# Minibinder mutations against a DUF1285 domain-containing protein

The target is a DUF1285 domain-containing protein from Caulobacteraceae, and the binder is a 63-residue minibinder.

Target sequence: MTDQTSNGGLSAVAKAANQAAIQAPGRGLPPVHLWNPEHCGDIDIVIRRDGVWMHEGSPIGRKELVRLFSTVLRKDPDGYHLVTPVEKLKIAVEDL

Starting binder sequence: SIEETAKAVAELAQRIQDVIEDARGGGDGDDDDDDDVIRVATTFLARLLTAFARYVARKRRQQ

Modelled complex:
Amino acid sequence: MTDQTSNGGLSAVAKAANQAAIQAPGRGLPPVHLWNPEHCGDIDIVIRRDGVWMHEGSPIGRKELVRLFSTVLRKDPDGYHLVTPVEKLKIAVEDL
Amino acid sequence: SIEETAKAVAELAQRIQDVIEDARGGGDGDDDDDDDVIRVATTFLARLLTAFARYVARKRRQQ
């Protein structure tokens, strides 16, 4: 089941997104402020006080992924979430 | 709209796929940190696609 994302349907959708991004050059960052998903879940991600992002107890070692997550990170009144167009995932942030 | 949401999902999915491909770019398997990165990114992608499917199903019920 892990290979579903690499097949034809997602490829077509990815091409459409690339064309939209080219046509609207000011849209490099995700517009998370426009997303108000009704569903809230959680994901086992912890941002440590020292800035290290952890997933299931292991540090996320690639800056590219941390940067992507940072672009969808939003502080709501009930805490921090990774926000997508269709779900927000609550994470933990160490506040010490 | 469903169409606007699909475009946003596609853009985010593409960025996640780019990270997965970058993590696999060396291809030699020495980097266990890259295995964790691929696992996290794949998990997030799967959650995104599952949530999109649920969103579409919900919108169809609201019609």

Everything said below about structure and binding was computed; none of it was measured in a laboratory.

## Step 1: Leu12Thr + Val40Tyr

Leu12, on the binder's first helix, packed against target Thr84. Val40, on the second helix, sat against target His55, Leu65 and Phe69. The mutations made position 12 smaller and more polar, and put a large aromatic ring at position 40.

The double mutant was predicted to bind far more weakly, so the starting design remained the current lead. The model found no reliable placement for the variant, so its new contacts cannot be read. Tyr40 may have been too bulky for the space Val40 had filled, but the pair was not separated.

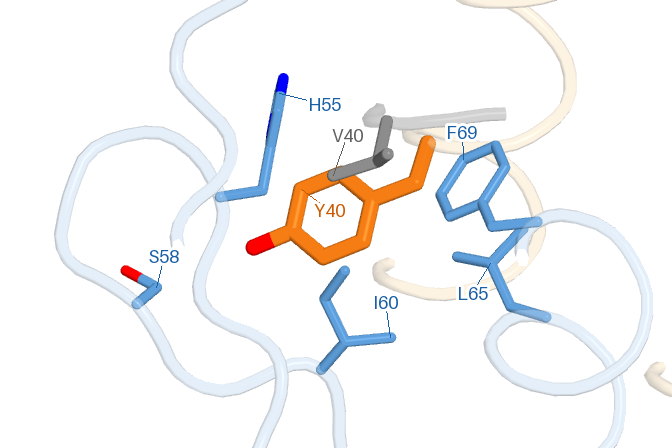
Val40Tyr near target His55, Leu65 and Phe69, with the old side chain in gray, the new one in orange and the target's residues in blue. The close-ups each come from a single predicted structure, whose polar contacts are dashed; the text counts only contacts that most of the models share.

## Step 2: Gln14Val + Arg15Trp

Both positions are on the first helix. Gln14 had no lasting target contact. Arg15 packed on target Pro30 and Leu68, and its side chain hydrogen-bonded to the backbone of Gly28.

Predicted binding was essentially unchanged, and the current lead stayed in place. Trp15 gave up the hydrogen bond and the Pro30 contact but packed on Leu68 and Thr71, while binder Phe44 also reached Leu68. Nonpolar contact probably made up for the lost polar one. Val14 still touched nothing consistently.

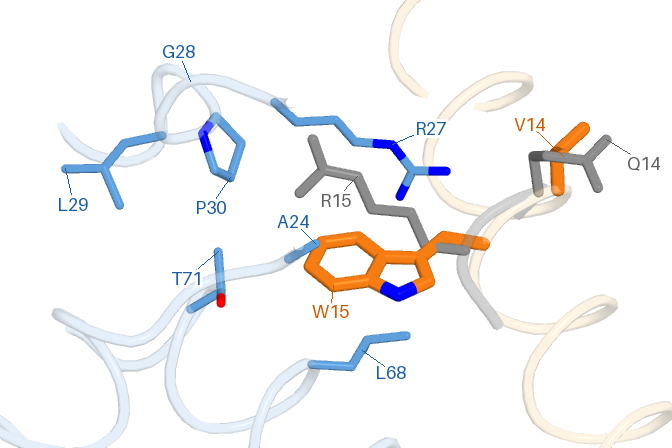
Arg15Trp and Gln14Val, with target Gly28, Pro30, Leu68 and Thr71 among the residues drawn.

## Step 3: Glu11Gln + Arg15Glu

Glu11, on the first helix, made no steady contact with the target. Arg15 was again the residue that bonded to Gly28 and packed on Pro30 and Leu68. Here its charge was reversed, while position 11 lost its charge.

The model saw no real difference in binding, and the lead was kept. Glu15 held on to Leu68 only, and Gln11 remained without a steady partner. The Arg15 contacts therefore appear to have contributed little to the prediction.

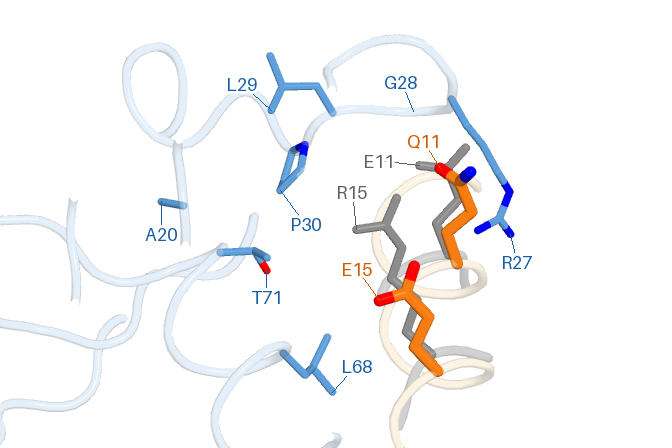
Arg15Glu and Glu11Gln, with target Gly28, Pro30 and Leu68 among the residues drawn.

## Step 4: Thr5Arg + Val40Gln + Leu48Gln

Thr5, near the start of the first helix, only grazed target Pro85 and Val86. Val40 packed on His55, Leu65 and Phe69, and Leu48, farther along the second helix, packed on Thr84. All three mutations introduced longer, polar side chains.

The result was a predicted tie, and the design was not carried forward. Arg5 packed on Trp35 and Pro85 and hydrogen-bonded to the backbone of Pro85. Gln48 bonded to Thr84 and Glu87. Against that, Gln40 lost Leu65 and Phe69, Phe44 lost Thr84 and Leu89, and Arg54 lost its hydrogen bond to His39. The polar gains may have offset the nonpolar losses.

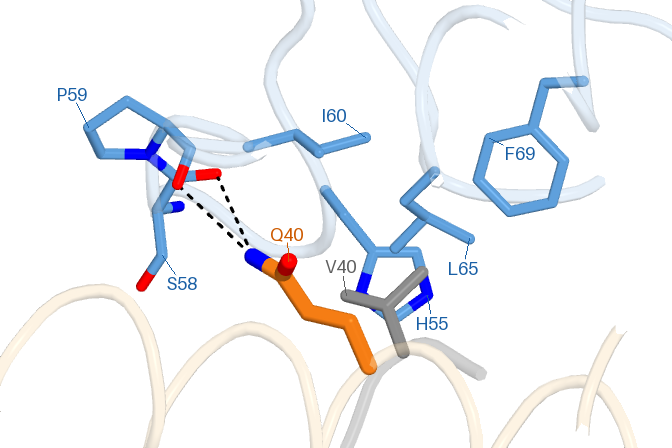
Val40Gln, with target His55, Ile60, Leu65 and Phe69 among the residues drawn.

## Step 5: Asp22Ser + Arg54Tyr

Asp22, on the first helix, used its backbone to hydrogen-bond to target Arg62. Arg54, on the second helix, hydrogen-bonded to target His39.

Binding was predicted to stay level, leaving the current lead as it was. Ser22 made only slight contact with Arg62 and Glu64, and Tyr54 found no steady partner. Neither original hydrogen bond seems to have mattered much to the prediction.

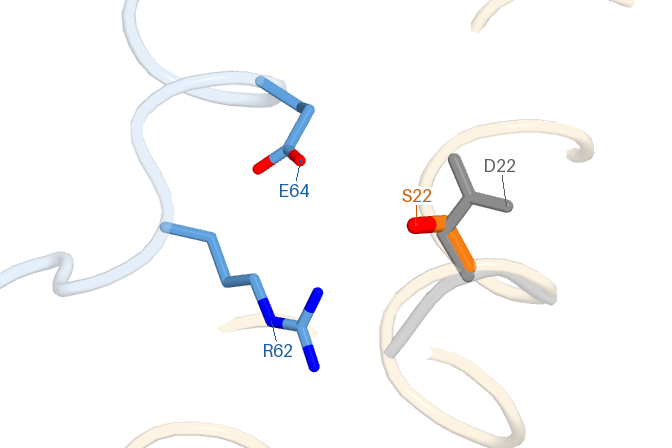
Asp22Ser beside target Arg62 and Glu64.

## Step 6: Ala6Gln + Asp36Ser

Ala6, on the first helix, had no steady contact. Asp36, near the start of the second helix, lay at the edge of the interface and lightly touched target Ser58.

Again the prediction hardly moved, and the mutations were dropped. Gln6 still had no lasting contact, and Ser36 made light contact with Ser58 and Pro59. Binder Ala23 gained packing on Arg62. Such small changes at the edge fit an unchanged result.

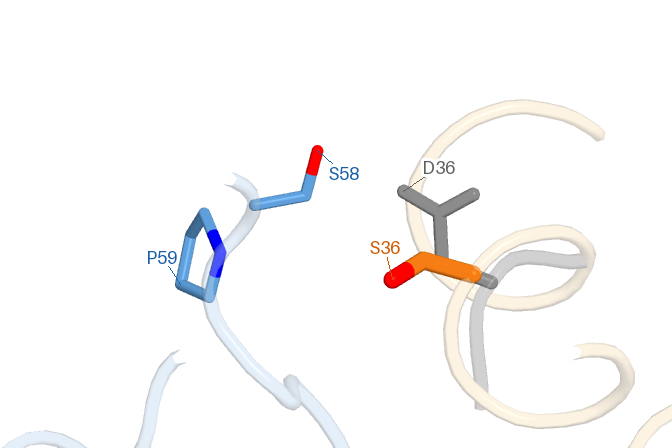
Asp36Ser beside target Ser58 and Pro59.

## Step 7: Ala8Glu + Val40Thr

Ala8, on the first helix, packed on target Pro85. Val40 packed on His55, Leu65 and Phe69. One mutation added a longer, charged side chain; the other exchanged a nonpolar side chain for a polar one of similar size.

This pair was predicted to bind more tightly and became the current lead. Glu8 hydrogen-bonded to Trp35 and packed on it as well as on Pro85. Thr40 kept all three of Val40's packing partners and added a hydrogen bond to His55. Gaining polar contacts without losing packing probably helped, though the two contributions cannot be separated.

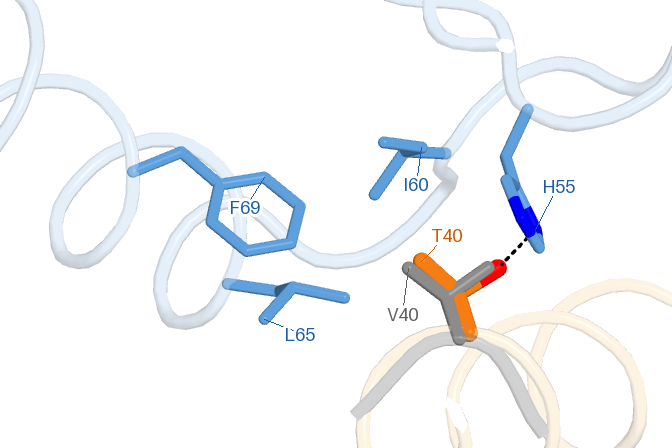
Val40Thr with target His55, Ile60, Leu65 and Phe69.

## Step 8: Phe44Gln + Phe52Trp

Both residues are on the second helix. Phe44 packed on target Phe69, Leu82, Thr84 and Leu89, while Phe52 packed on Val86. Position 44 became polar, and position 52 received a larger aromatic ring.

The variant was predicted to bind far more weakly, and the lead from step 7 stood. With no dependable pose, the new contacts are unknown. A likely factor is the polar Gln44 facing a largely nonpolar patch, but Phe52Trp could also have contributed.

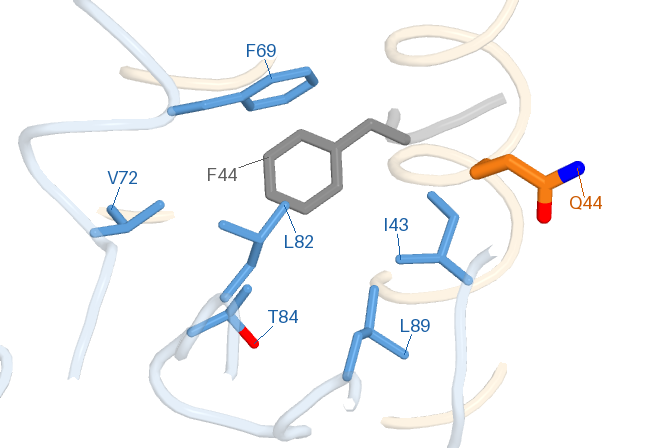
Phe44Gln, laid onto the earlier design's pose, with target Phe69, Leu82, Thr84 and Leu89 among the residues drawn.

## Step 9: Glu11Asp + Leu12Val + Ile16Thr

All three positions are on the first helix. Glu11 had no steady contact, Leu12 packed on target Thr84, and Ile16 packed on Leu68. Each mutation shortened or trimmed the side chain.

Predicted binding was about equal to the lead's, so nothing was carried forward. Val12 packed on Trp35 instead of Thr84, Thr16 kept Leu68, and Asp11 remained without a partner. Modest trimming here seems to have been tolerated, since packing persisted at both contact positions.

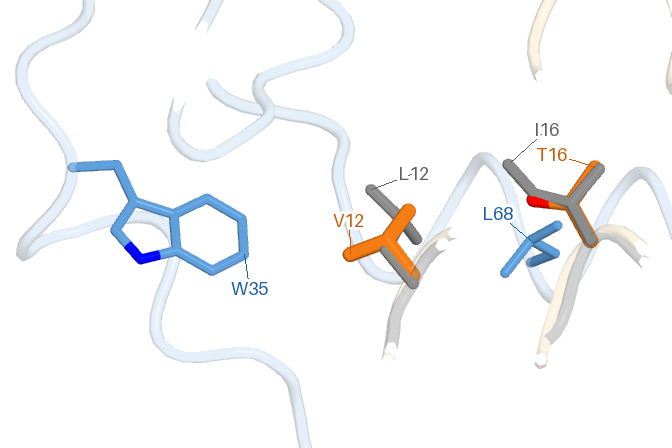
Leu12Val and Ile16Thr near target Trp35 and Leu68, with the old binder laid onto the new pose.

## Step 10: Ala23Asp + Thr40Leu + Phe44Asn

Ala23, late in the first helix, packed on target Arg62. Thr40 hydrogen-bonded to His55 and packed on His55, Leu65 and Phe69. Phe44 packed on Phe69, Leu82, Thr84 and Leu89.

The triple mutant was predicted to bind far more weakly, and the lead did not change. The model could not place it convincingly, so its contacts are uncertain. Asn44 would have offered little nonpolar surface to the patch Phe44 had covered, a plausible but unisolated cause.

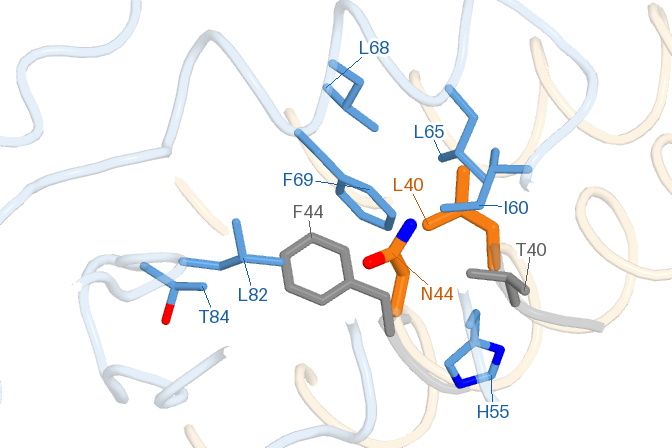
Phe44Asn and Thr40Leu, laid onto the earlier design's pose, with target His55, Leu65, Phe69 and Leu82 among the residues drawn.

## Step 11: Val37Phe + Thr40Arg + Ala51Val

These positions line the second helix. Val37 packed on target Gly61, Arg62 and Leu65; Thr40 bonded to His55 and packed on it, Leu65 and Phe69; Ala51 packed on Val86 and Glu87. Every replacement was larger.

A large predicted loss of binding followed, and the mutations were discarded. No trustworthy pose emerged to show what the new residues touched. Added bulk at three contact positions may have disturbed the fit, but the responsible mutation is unknown.

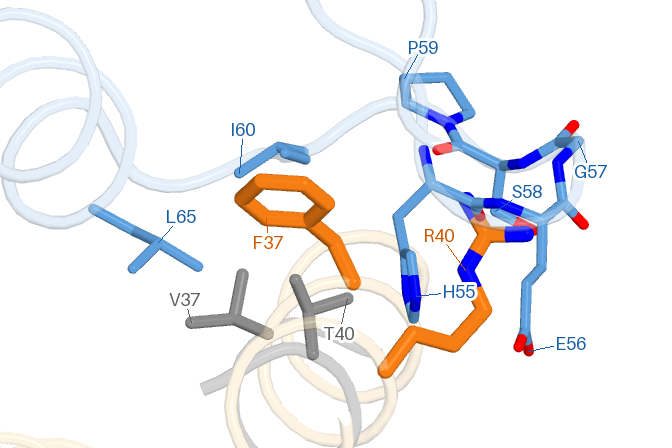
Val37Phe and Thr40Arg, laid onto the earlier design's pose, with target His55, Ile60 and Leu65 among the residues drawn.

## Step 12: Thr40Tyr + Ala41Trp + Leu48Asn

Thr40 had its hydrogen bond to target His55 and packing on His55, Leu65 and Phe69. Its neighbor Ala41 packed on Leu65, and Leu48 packed on Thr84. The mutations placed two large aromatic residues side by side and a polar one farther along the helix.

This design, too, was predicted to bind far more weakly, so the lead remained. Its placement was too uncertain to assign contacts. Crowding by Tyr40 and Trp41 is a reasonable suspicion, although Leu48Asn was changed at the same time.

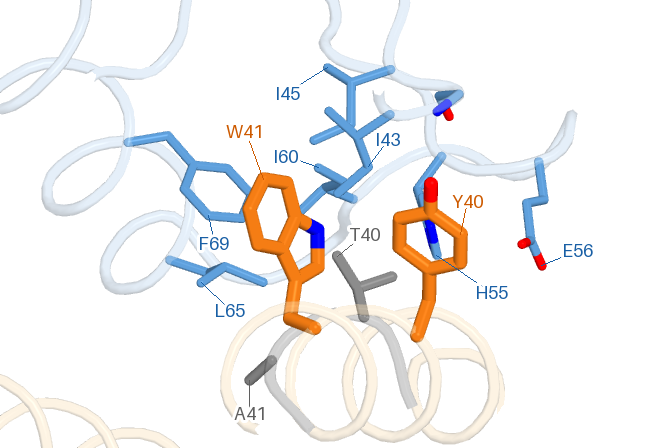
Thr40Tyr and Ala41Trp, laid onto the earlier design's pose, with target His55, Leu65 and Phe69 among the residues drawn.

## Step 13: Val37Asp + Phe52His

Val37 packed on target Gly61, Arg62 and Leu65, and Phe52 packed on Val86. Position 37 gained a negative charge, and position 52 exchanged one aromatic ring for a more polar one.

The pair was predicted to bind more tightly and replaced the lead. Asp37's side chain hydrogen-bonded to the backbone of Gly61 and Arg62 and still packed on Arg62. His52 kept the Val86 contact. A negative charge beside positive Arg62 probably suited the site, but the share due to Phe52His is unknown.

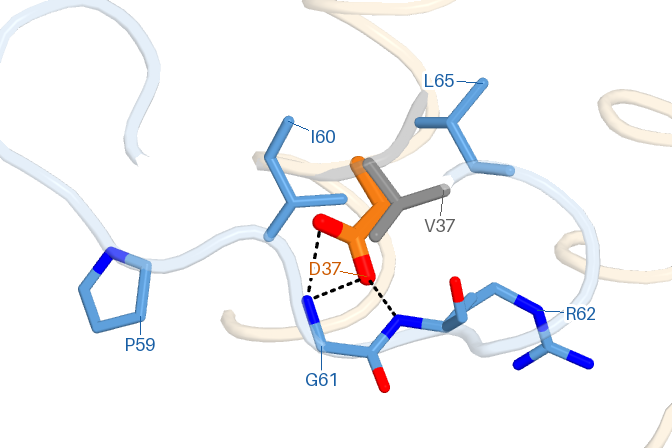
Val37Asp, with target Gly61, Arg62 and Leu65 among the residues drawn.

## Step 14: Ala23Lys + Asp34Arg + Lys59Glu

Ala23 packed on target Arg62, Asp34 at the start of the second helix formed a salt bridge with Arg62, and Lys59 near the far end of that helix lightly touched Glu38. All three mutations altered charge.

The variant was predicted to bind more weakly, and the step 13 design stayed in the lead. Lys23 gained a salt bridge with Glu64, and Arg15 packed on Pro30. However, Arg34 barely met Arg62, and Glu59 had no steady contact. Replacing an attraction to Arg62 with like charges is a likely contributor.

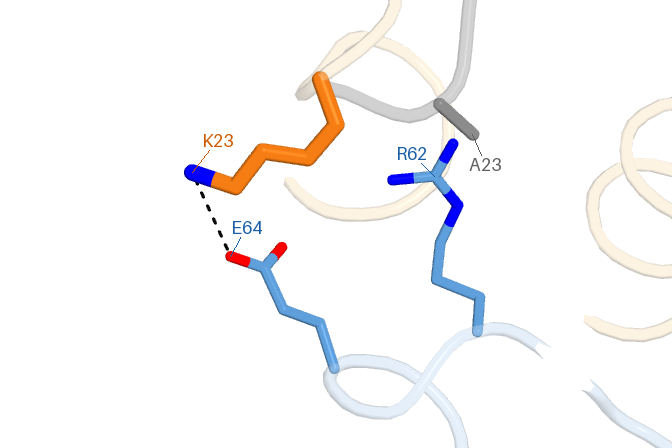
Ala23Lys near target Arg62 and Glu64, with the old binder laid onto the new pose.

## Step 15: Ala41Met + Phe44Arg

Ala41 packed on target Leu65. Phe44 packed on Leu68, Phe69, Leu82, Thr84 and Leu89. The mutations enlarged the first side chain and put a positive charge in place of the second.

Binding was predicted to be far weaker, and the lead was retained. Without a credible pose, the replacement contacts remain unknown. A charged Arg44 would be poorly suited to so nonpolar a patch, though Ala41Met may also have done harm.

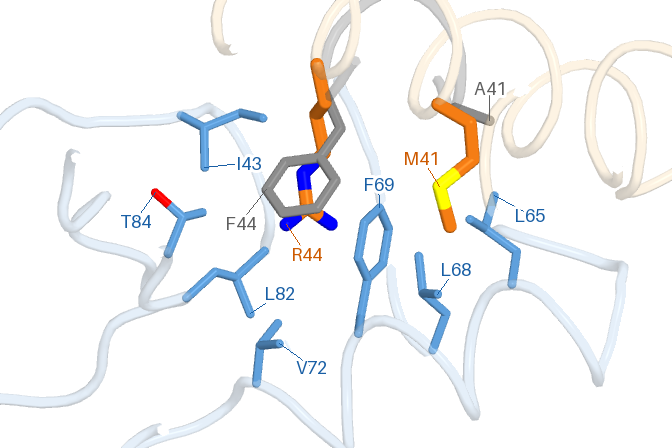
Phe44Arg and Ala41Met, laid onto the earlier design's pose, with target Leu65, Leu68, Phe69 and Leu82 among the residues drawn.

## Step 16: Asp36Ser + Thr43His + Leu48Tyr

Asp36 lightly touched target Ser58, Thr43 brushed Ile43 and His55, and Leu48 packed on Thr84. All three lie on the second helix.

The prediction was much weaker binding, and the mutations were not kept. Yet His43 packed on and hydrogen-bonded to His55, Tyr48 packed on Thr84, Pro85 and Val86, Leu12 gained Val72, and Asp22 gained a salt bridge with Arg62. Losses included Val9 from Val86 and Phe44 from Leu82 and Thr84. These contacts alone do not explain so large a drop.

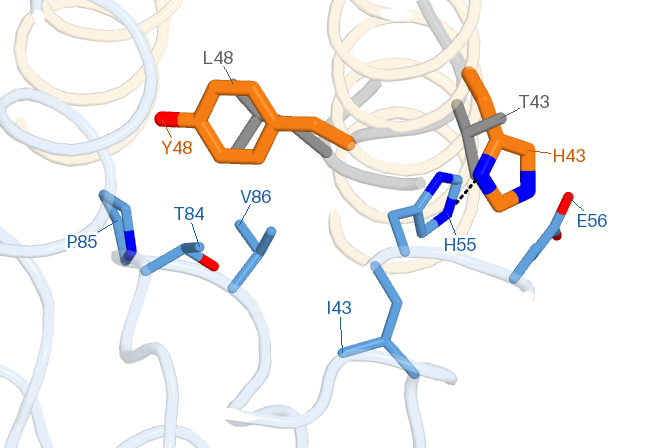
Leu48Tyr and Thr43His, with target His55, Thr84, Pro85 and Val86 among the residues drawn.

## Step 17: Asp28Gly + Asp35Arg + Thr43Ile

Asp28, in the loop between the helices, and Asp35, early in the second helix, had no steady target contacts. Thr43 lightly touched target Ile43 and His55.

The combination was predicted to bind more tightly and became the lead. Gly28 and Arg35 still made no steady contact, and Ile43 only brushed His55 and Glu56. Elsewhere, binder Arg39 formed a salt bridge with Glu56. That pairing of opposite charges may have helped, but the contacts do not show which mutation mattered.

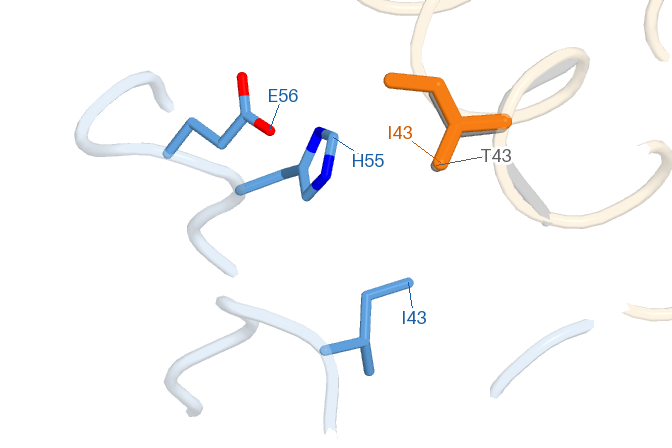
Thr43Ile beside target Ile43, His55 and Glu56.

## The best design

The design from step 17 was the best overall, and was predicted to bind far more tightly than the starting binder. It carried Ala8Glu, Val40Thr, Val37Asp, Phe52His, Asp28Gly, Asp35Arg and Thr43Ile.

Final binder sequence: SIEETAKEVAELAQRIQDVIEDARGGGGGDDDDDRDDIRTATIFLARLLTAHARYVARKRRQQ

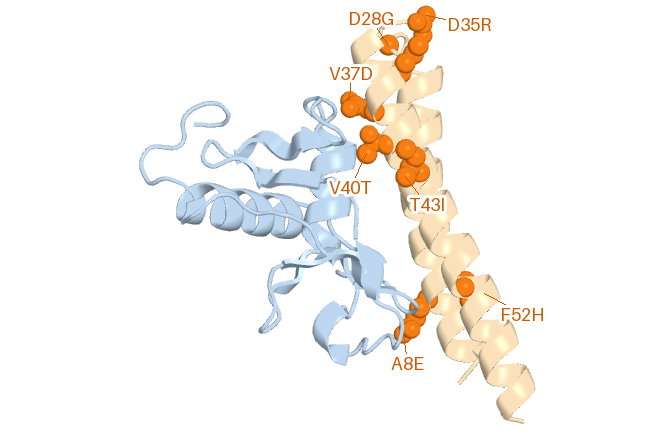
The whole final complex, with the target in pale blue, the binder in pale orange and the side chains that differ from the start as orange spheres.

## What this target wants from a binder

The predictions favor a nonpolar core on the second helix. Phe44 covers target Leu68, Phe69, Leu82, Thr84 and Leu89; Gln, Asn and Arg there all appeared in designs with large predicted losses, always alongside other mutations. Ala41, against Leu65, is best left small: Trp and Met both came with large losses, again in combinations.

Position 40 favors a compact side chain that can pack on Leu65 and Phe69 while bonding to His55. Thr did both in an improved design. Gln was tolerated in a mixed variant, whereas Tyr, Leu and Arg appeared only in much weaker ones.

Around target Arg62, negative charge looks favorable: Asp34 forms a salt bridge, and Asp37 bonds to the nearby backbone. Arg34 occurred in a weaker design and Phe37 in a much weaker one. At the other end of the interface, Glu8 suits Trp35 and Pro85, while His52 keeps contact with Val86.

Leu48 is a sound default against Thr84; Gln was tolerated, but Asn and Tyr accompanied large losses. On the first helix, Leu12 and Ile16 accepted modest trimming together, and position 15 accepted Trp or Glu. The safest course the predictions suggest is to protect the nonpolar core, avoid added bulk at positions 40 and 41, and match charges around Arg62. Where mutations were made together, these remain leads to test singly.